Shaping a nanobody against FliS

The target is FliS from Lactobacillaceae, a member of the chaperone family that escorts flagellin for export.

Target sequence: MGYQEVNNSYLKNQVMGASPIRLVIMLYEGAIRSMKIAKAAIEKQDVVQAHTQLVKAQKIIAELKNSVNPEVDVTISQNLVNLYDFCNEQLFQANLQKDSSLVDSAINTMTELLDSWKQLEQKKD

Starting nanobody: EVQLVESGGGVVQPGRSLRLSCAASGFTFSGYNMHWVRQAPGKGLEWIGNIFRDGDTNYNPSLKSLVTISRDDSTNTLYLQMNSLRAEDTAIYYCAYIPLMFDSSGDFISSWGKGTLVTVSS

This is the structural model for those sequences.
């Protein structure tokens, strides 16, 4: 299969507008991954790795929070902002205290939201 | 009007390196985290990584040793450096960001370029 055949096949099969929600799902997965690494680092007393990964997770959650449109569907927007603020407070305290149970609290919250976004993506496909 | 224009794609041999660019306009580029995503033929979208507005990076673990993302806020340009390219790296490469999570209808919003094709072939 030559370059031109691969290129032409790809163009014909491309679905323009890859799911608009897909980048959000990828951010959730990245934040959860960083939190899980931080949890393991706390349990191993690797405080540098724990700090690094908790800060990365908080930055991702801040991106998600900052993207919420407060003027659209006030109930959903307020719930999302409250949940993101809860997660970031838990991660902040986890970093200060090196307490992996506070990381678990944020992981569980973000995982439940991620499952909801994945279900929404499947229905919109 | 927001525009994201990827460039630098083309045909390359396995083992070589390639740098992609994404020229951004119509928004305050320095205020946003930027992402690279790719789609191989017949496959779903795969996140490559992001660069935070402070310059820190986060990568897909499967690609971490092969890619580097950088940004130049003075020229509103995002870069993806790829090394040791393999046939499975053949894909359309997109840059993207999220200006708002969703619109008034509850639909998710993101802004994506049209992509640039990279073909890794002997």
């Amino acid at each position: 299969m030559g370059y031109q055949e691969v290129n032409n096949s790809y163009l014909k099969n491309q679905v323009m507008g890859a799911s608009p929600i897909r980048l959000v799902i990828m951010l959730y997965e990245g934040a959860i991954r960083s939190m899980k690494i931080a949890k393991a680092a706390i349990e191993k007393q690797d405080v540098v790795q724990a700090h690094t990964q908790l800060v990365k997770a908080q930055k991702i959650i801040a991106e998600l929070k900052n993207s919420v449109n407060p003027e659209v569907d006030v109930t959903i927007s307020q719930n999302l902002v409250n949940l993101y603020d809860f997660c970031n407070e838990q991660l902040f305290q986890a970093n200060l205290q090196k307490d992996s149970s506070l990381v678990d609290s944020a992981i569980n919250t973000m995982t439940e939201l991620l499952d909801s976004w994945k279900q929404l993506e499947q229905k919109k496909d | 009007e927001v525009q994201l224009v990827e460039s630098g794609g083309g045909v390359v041999q396995p083992g070589r390196s390639l740098r992609l660019s994404c020229a951004a306009s119509g928004f305050t580029f320095s205020g946003y985290n930027m992402h690279w995503v790719r789609q191989a033929p017949g496959k779903g979208l795969e996140w490559i990584g992001n660069i935070f507005r402070d310059g820190d990076t986060n990568y897909n673990p499967s690609l971490k040793s092969l890619v580097t993302i950088s940004r130049d806020d003075s020229t509103n340009t995002l870069y993806l450096q790829m090394n040791s390219l393999r046939a499975e790296d053949t894909a359309i490469y997109y840059c993207a960001y999220i200006p708002l999570m969703f619109d008034s209808s509850g639909d998710f919003i993101s802004s994506w370029g049209k992509g640039t094709l990279v073909t890794v072939s002997s």

The site is mostly helical. A nonpolar patch, including P20, L23, V24, M26, L27 and W117, lies beside the charged K56, K59 and E63, and N66 and S67 lead into a loop at V68 to P70. Numbering runs sequentially along each chain, without an antibody scheme.

Every structure and outcome here is computed, and none is measured in an assay. Each round mutates the best nanobody so far, called the reference.

Problem: Would L100N hurt the binder's grip on the target?

Solution: Yes, predicted binding weakens sharply. In CDR3, the binder's third binding loop, L100 rests against target N69. Asparagine is more polar and may lose useful packing, though the variant has no reliable pose to inspect. The starting design remains the reference.

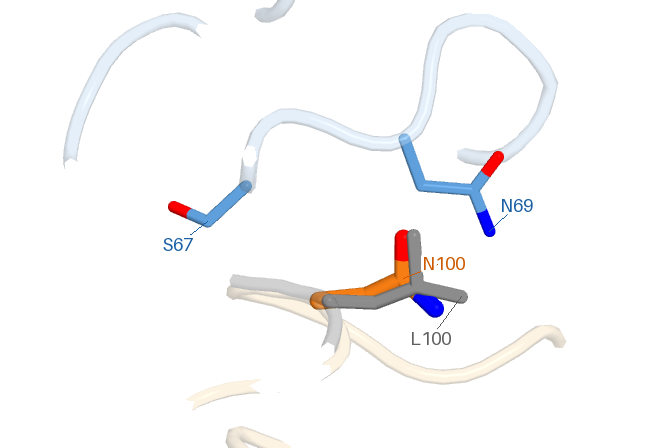
L100N near target S67 and N69, with the old side chain gray, the new one orange and target residues blue. Dashes in these pictures mark polar contacts in a single prediction; the discussion ignores those that don't recur across predictions.

Problem: If F102V were made, would binding suffer?

Solution: Yes, it is predicted to suffer badly. F102 in CDR3 lies against target L80, a nonpolar partner that the shorter valine may not reach. The variant cannot be placed with confidence.

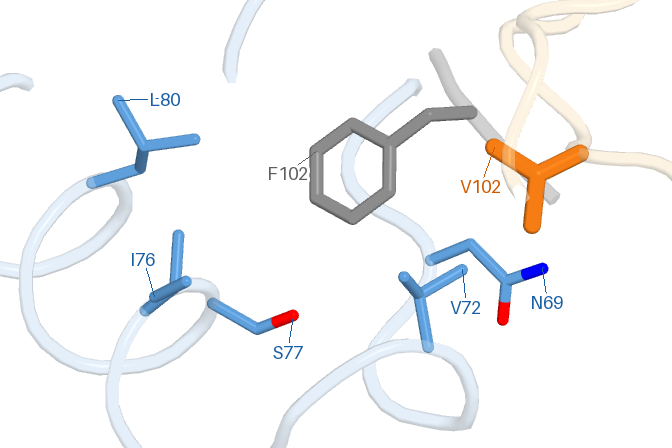
F102V beside target V72, I76 and L80.

Problem: Is the N58Q, L100N, D107K variant better, worse or tied?

Solution: Worse, by prediction. N58 in CDR2 only grazes target S34, K56 and I60, and D107 in CDR3 has no stable partner. Disturbing L100's contact with target N69 is again a plausible cost. The pose is uncertain, and the contacts do not explain why the drop is milder than with L100N alone.

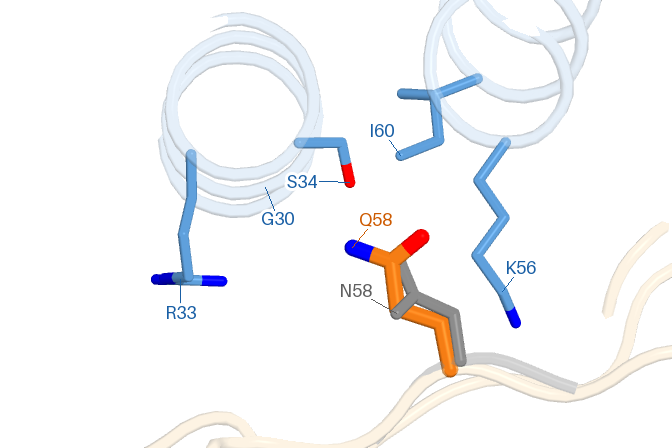
N58Q among target S34, K56 and I60.

Problem: Are H35Y, T57D, N58P and F108V together a gain or a loss?

Solution: A large predicted loss, with no dependable pose. H35 in CDR1 touches target L23 and L27 and hydrogen-bonds to E63, where tyrosine may be too bulky. Proline could distort CDR2 beside T57's backbone bond to target K56. Valine offers less surface than F108, which covers target P20, I21, W117 and L120 from CDR3. Any of these could contribute.

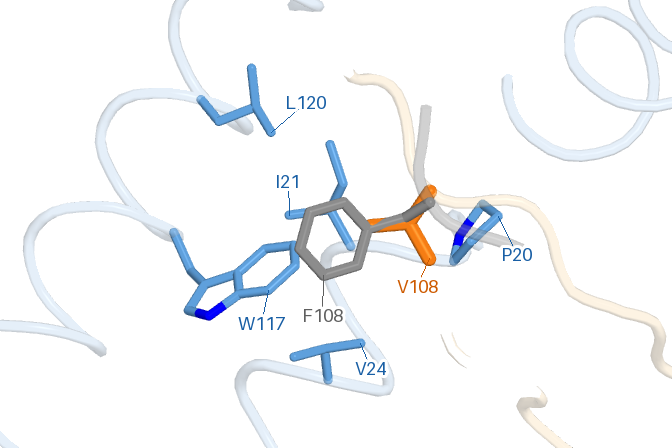
F108V facing target P20, I21, W117 and L120.

Problem: Is it true that the T57L, Y97H, I98A, I109L variant binds more poorly than the reference?

Solution: Yes, far more poorly in the prediction. In CDR3, I98 nestles against target L23 and V24, while Y97 and I109 merely brush the target. T57 bonds through its backbone, which leucine could also do. A gap left by alanine is a reasonable suspect, but no trustworthy structure confirms it.

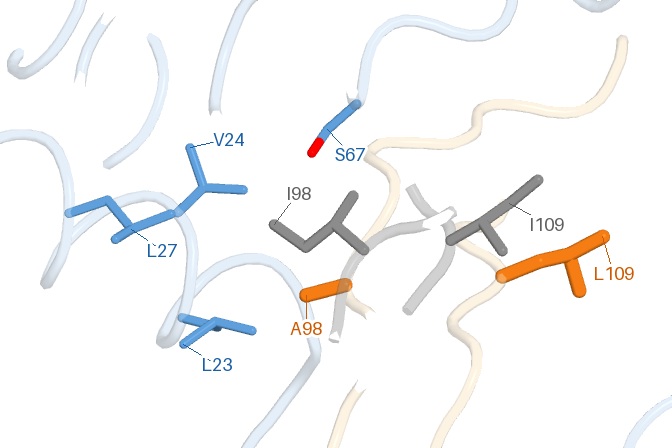
I98A and I109L with target L23, V24 and L27.

Problem: Would D103R outcompete the reference?

Solution: No, it is predicted to lose heavily. D103 in CDR3 hardly reaches target V72, so its contacts do not explain the result. Reversing the charge might unsettle the loop, but the new pose is unresolved.

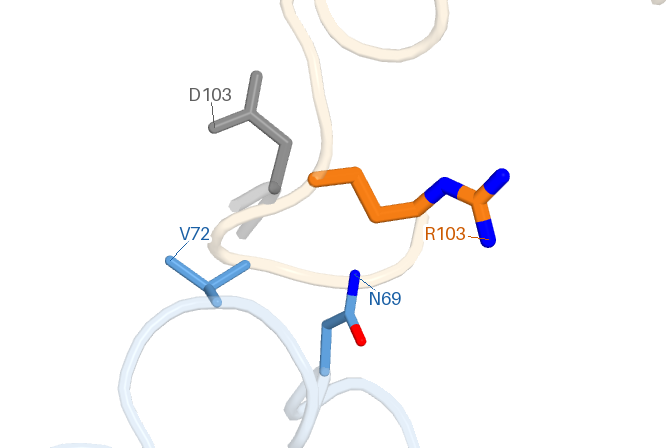
D103R near target N69 and V72.

Problem: Would L100Y loosen the binder's hold?

Solution: No, predicted binding improves. Tyrosine keeps leucine's contact with target N69 and adds V68. Its broad ring probably covers more of this target loop, consistent with the small, polar asparagine faring poorly here. L100Y joins the reference.

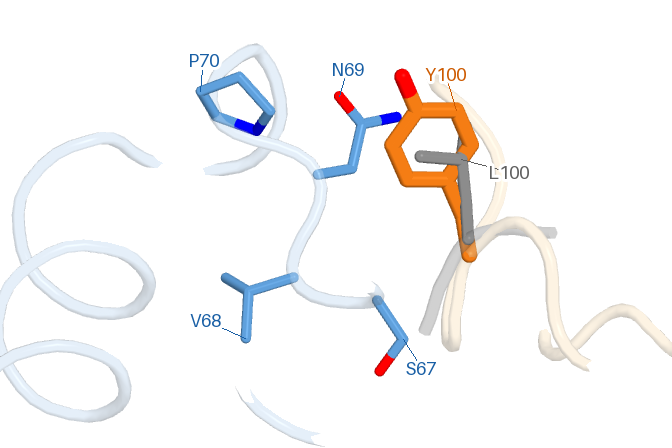
L100Y alongside target V68, N69 and P70.

Problem: If P99G, Y100L and F108V were made, would binding suffer?

Solution: Yes, a steep decline is predicted, and no clear pose emerges. Y100L removes the ring that reaches target V68, and F108V shrinks a side chain touching the patch around target W117. P99 only skims target S67, but glycine could make CDR3 floppier.

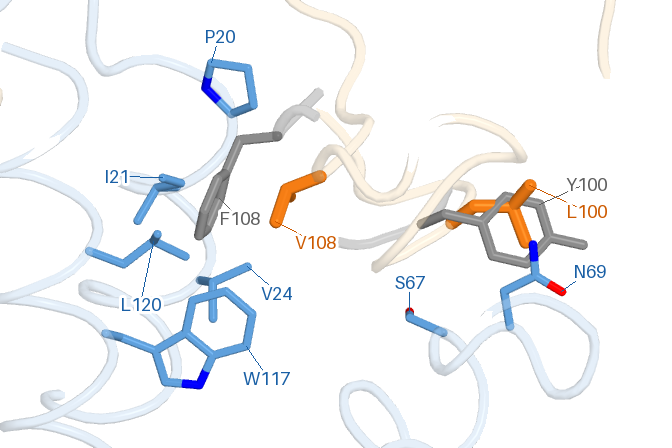
F108V and Y100L with target P20, N69 and W117.

Problem: Better, worse or tied: where does the M101Q, F102W, S104Y, F108G variant fall?

Solution: Far better, by prediction, and in a shifted pose. Beforehand, M101 touches target L64, S67, Y84 and W117 and pairs backbones with S67. Q101 instead lies against target N69 and P70, with backbone hydrogen bonds to N66 and N69. Residue 102 trades target W117, its partner in the reference, for P20 and takes over the backbone bond to S67.

S104 scarcely meets the target, whereas Y104 reaches target V24 and W117 and hydrogen-bonds to S67. G108 surrenders nearly all of F108's contacts. The new aromatics seem to take over much of the nonpolar patch, though no single mutation can claim the gain. All four enter the reference.

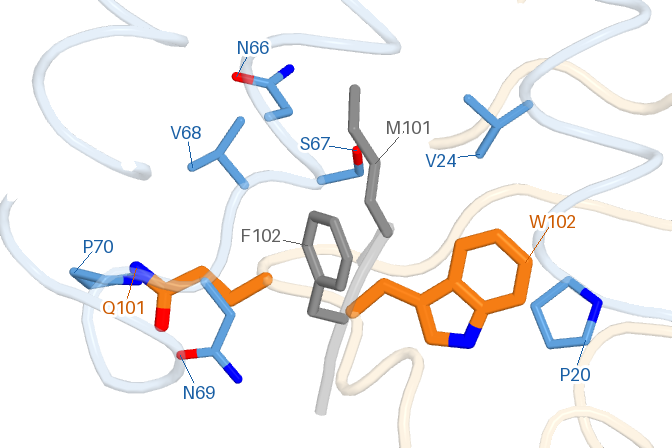
M101Q and F102W near target P20, N66, S67 and N69, with the old binder laid onto the new pose.

Problem: Do F52M, I98V, D103T and Y104F add up to a gain or a loss?

Solution: A large computed loss. F52 in CDR2 lies across target K56, K59 and I60, and I98 now touches target L23, L27, E63 and S67. Their replacements may fit less snugly, while Y104F removes the hydroxyl that can bond to target S67. D103 is peripheral. With the pose in doubt, the cause stays open.

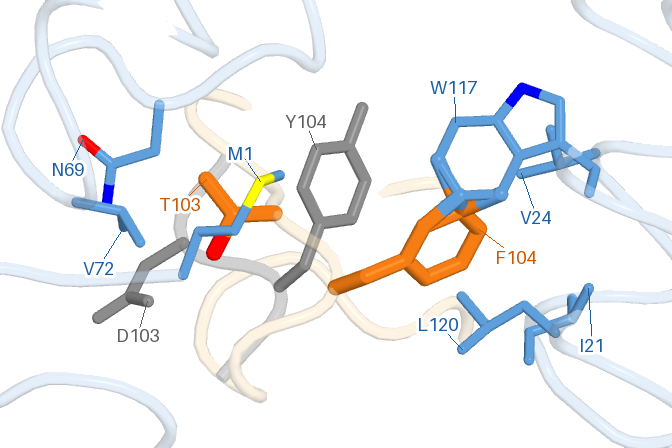
Y104F and D103T with target V24, N69 and W117.

Problem: Does N33S bind more poorly than the reference?

Solution: Yes, much more poorly as modelled. N33 in CDR1 hydrogen-bonds to target E63, while the shorter serine touches it without bonding. The pose shifts, H35 also loses its bond to E63, and framework V37 leaves target M26. A new salt bridge from binder R53 to E63 apparently cannot compensate, suggesting that asparagine's reach helps position the binder.

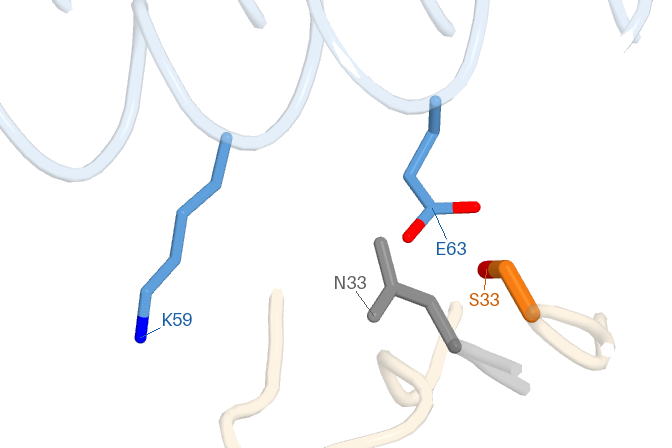
N33S beside target K59 and E63.

Problem: Would Q101M beat the reference to the target?

Solution: No, it is expected to fall far behind. Q101 makes backbone hydrogen bonds to target N66 and N69, but with methionine the pose moves and the residue only skims target S67, V68 and N69. Even backbone bonds can evidently depend on how a side chain seats the loop.

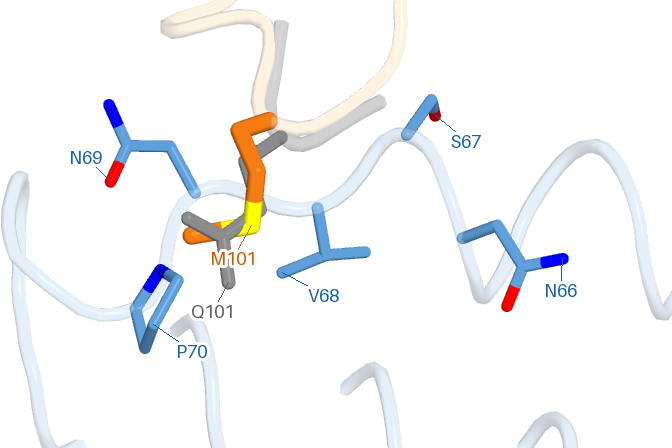
Q101M along target residues N66 to P70.

Problem: Would N33I, D54L and D56E hurt the binder's grip?

Solution: Yes, predicted binding drops greatly, without a credible pose. Isoleucine cannot supply N33's side-chain hydrogen bond to target E63. In CDR2, D54 and D56 both form salt bridges with target K59. Leucine removes one charge and glutamate extends the other, probably spoiling the match.

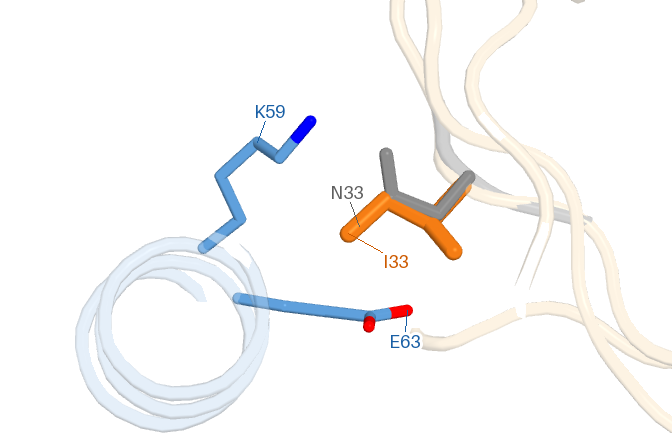
N33I near target K59 and E63, with the variant laid onto the earlier design's pose.

Problem: If I98L, Q101M and I109R were made, would binding suffer?

Solution: No, it is predicted to improve. L98 keeps target E63 and S67 while exchanging L23 and L27 for V24. M101 loses the bond to target N69 but retains the backbone bond to N66 and contact with P70. Residue 109 has no lasting target contact before or after, and framework W112 leaves target L23.

Since Q101M alone fares poorly, one or both companions probably help CDR3 accommodate methionine. All three pass into the reference.

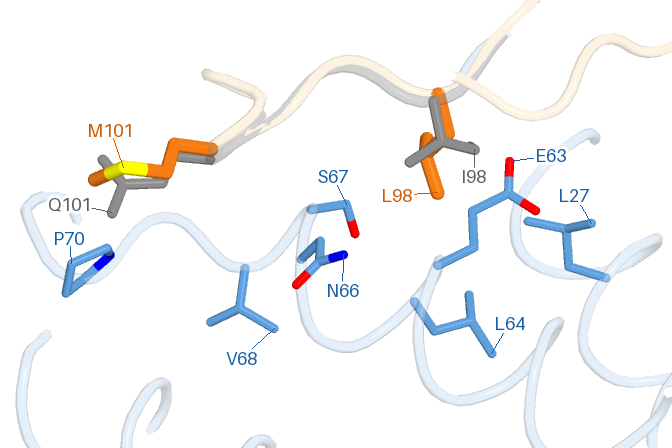
Q101M and I98L with target E63, N66, S67 and P70.

Problem: Does the F52D, D56N, Y97F, G106I variant rate better, worse or tied?

Solution: Far worse in the prediction, with its placement uncertain. F52D removes the ring lying across target K56, K59 and I60, and D56N neutralizes a partner of K59. Y97 and G106 make little or no target contact, so CDR2 is the likelier source of trouble.

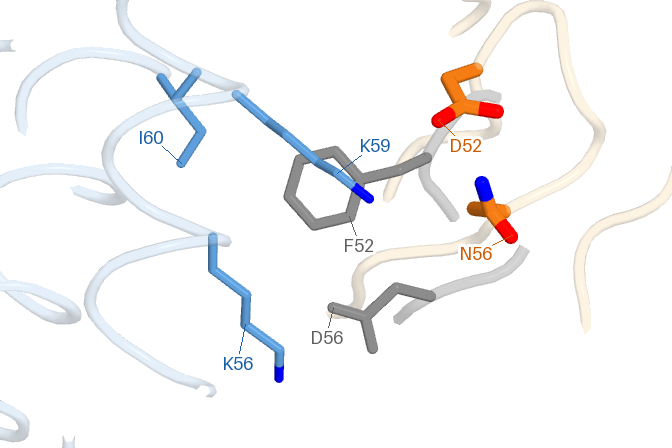
F52D and D56N facing target K56, K59 and I60.

Problem: Is combining F52V, Y100N, Y104K and G106Y a gain or a loss?

Solution: A heavy predicted loss. It strips the rings from F52, over target I60 and the nearby lysines, Y100, now against target N66, and Y104, against target W117. A tyrosine at the previously unengaged position 106 seems no substitute, although the pose is too uncertain to interpret.

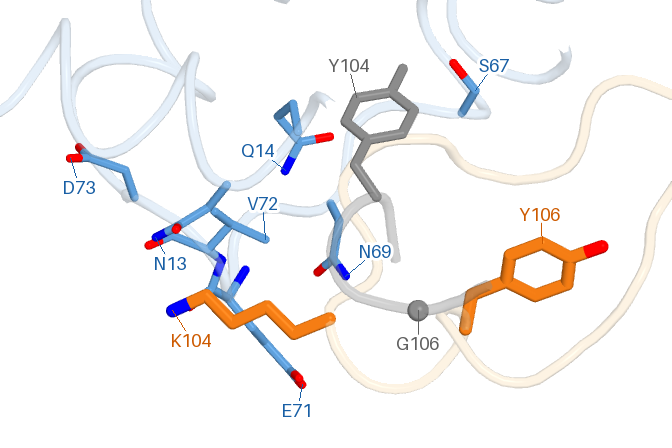
Y104K and G106Y near target S67, N69 and V72, with the variant laid onto the earlier design's pose.

Problem: Is it true that the F52Y, M101S, Y104S variant binds less well than the reference?

Solution: Yes, its computed binding is far weaker. In a shifted pose, Y52 retains only target K59. S101 swaps target N66 and P70 for a bond to V68's backbone and contact with N69, while S104 loses target W117. The backbone bonds from T57 to target K56 and from W102 to target S67 also vanish. The serines may be too small to hold CDR3 in place.

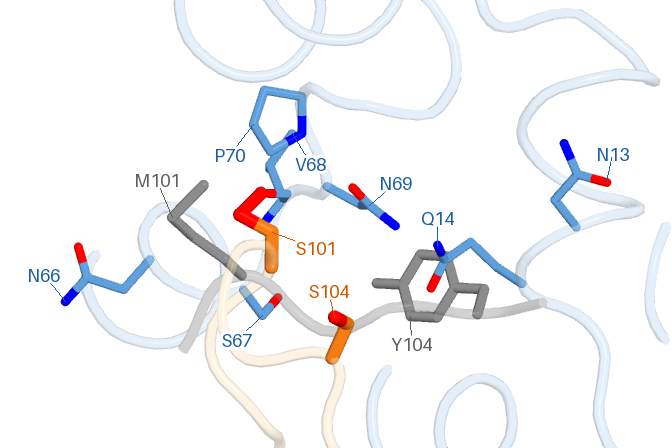
M101S and Y104S with target N66, V68, N69 and P70.

Problem: Would the F52E, W102S, Y104V, G106M variant outcompete the reference?

Solution: No, it is predicted to lose by a wide margin. The pose shifts, and E52 replaces the ring's packing with a salt bridge to target K59, while D54 loses its own and T57 and N58 release target K56. Residue 102 moves from target P20 and S67 to N69 and V72. V104 touches target P20 instead of W117, and M106 picks up target I21. These new contacts seem a poor trade for broad aromatic packing.

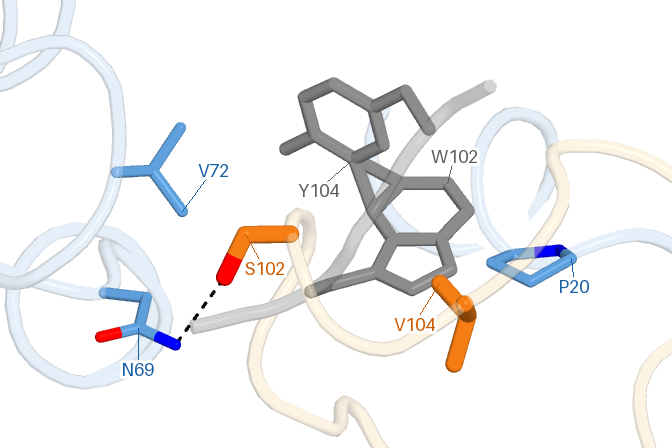
W102S and Y104V near target P20, N69 and V72, with the old binder laid onto the new pose.

The top-ranked design carries I98L, L100Y, F102W, S104Y, F108G and I109R, with position 101 back at methionine. Its predicted binding is far better than the start's, and its interface is modelled with confidence.

Final sequence: EVQLVESGGGVVQPGRSLRLSCAASGFTFSGYNMHWVRQAPGKGLEWIGNIFRDGDTNYNPSLKSLVTISRDDSTNTLYLQMNSLRAEDTAIYYCAYLPYMWDYSGDGRSSWGKGTLVTVSS

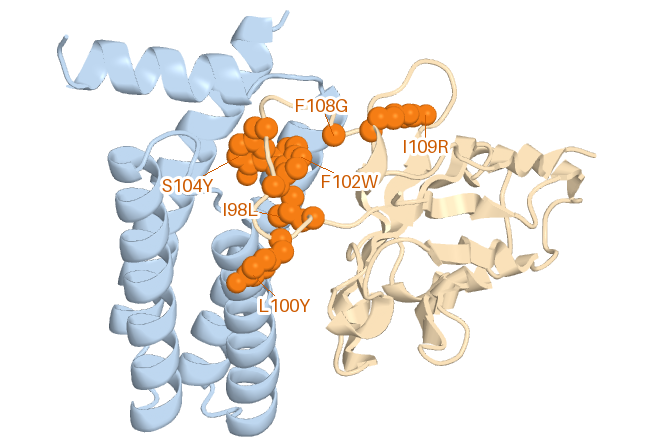
The final complex, with the target pale blue, the binder pale orange and side chains that differ from the start as orange spheres.

So what does FliS want? At its charged residues, the predictions favor binder N33 and H35 hydrogen-bonding to target E63, the acidic D54 and D56 pairing with target K59, and F52 lying across target I60 and the lysines. Of these binder positions, only N33 is tested alone. Nonpolar framework residues V37, L45 and W47 cover target M26, though they are never varied.

In CDR3, the predictions favor an aliphatic side chain at 98 and aromatics at 100, 102 and 104, meeting target N66, P20 and W117 respectively. In that arrangement, position 108 can be glycine. The backbones of 101 and 102 bond to target N66 and S67, and the choice of glutamine or methionine at 101 depends on the rest of the loop. The predictions argue against shortening N33, and against combinations that strip the CDR2 acids or replace the interface rings with small or charged side chains.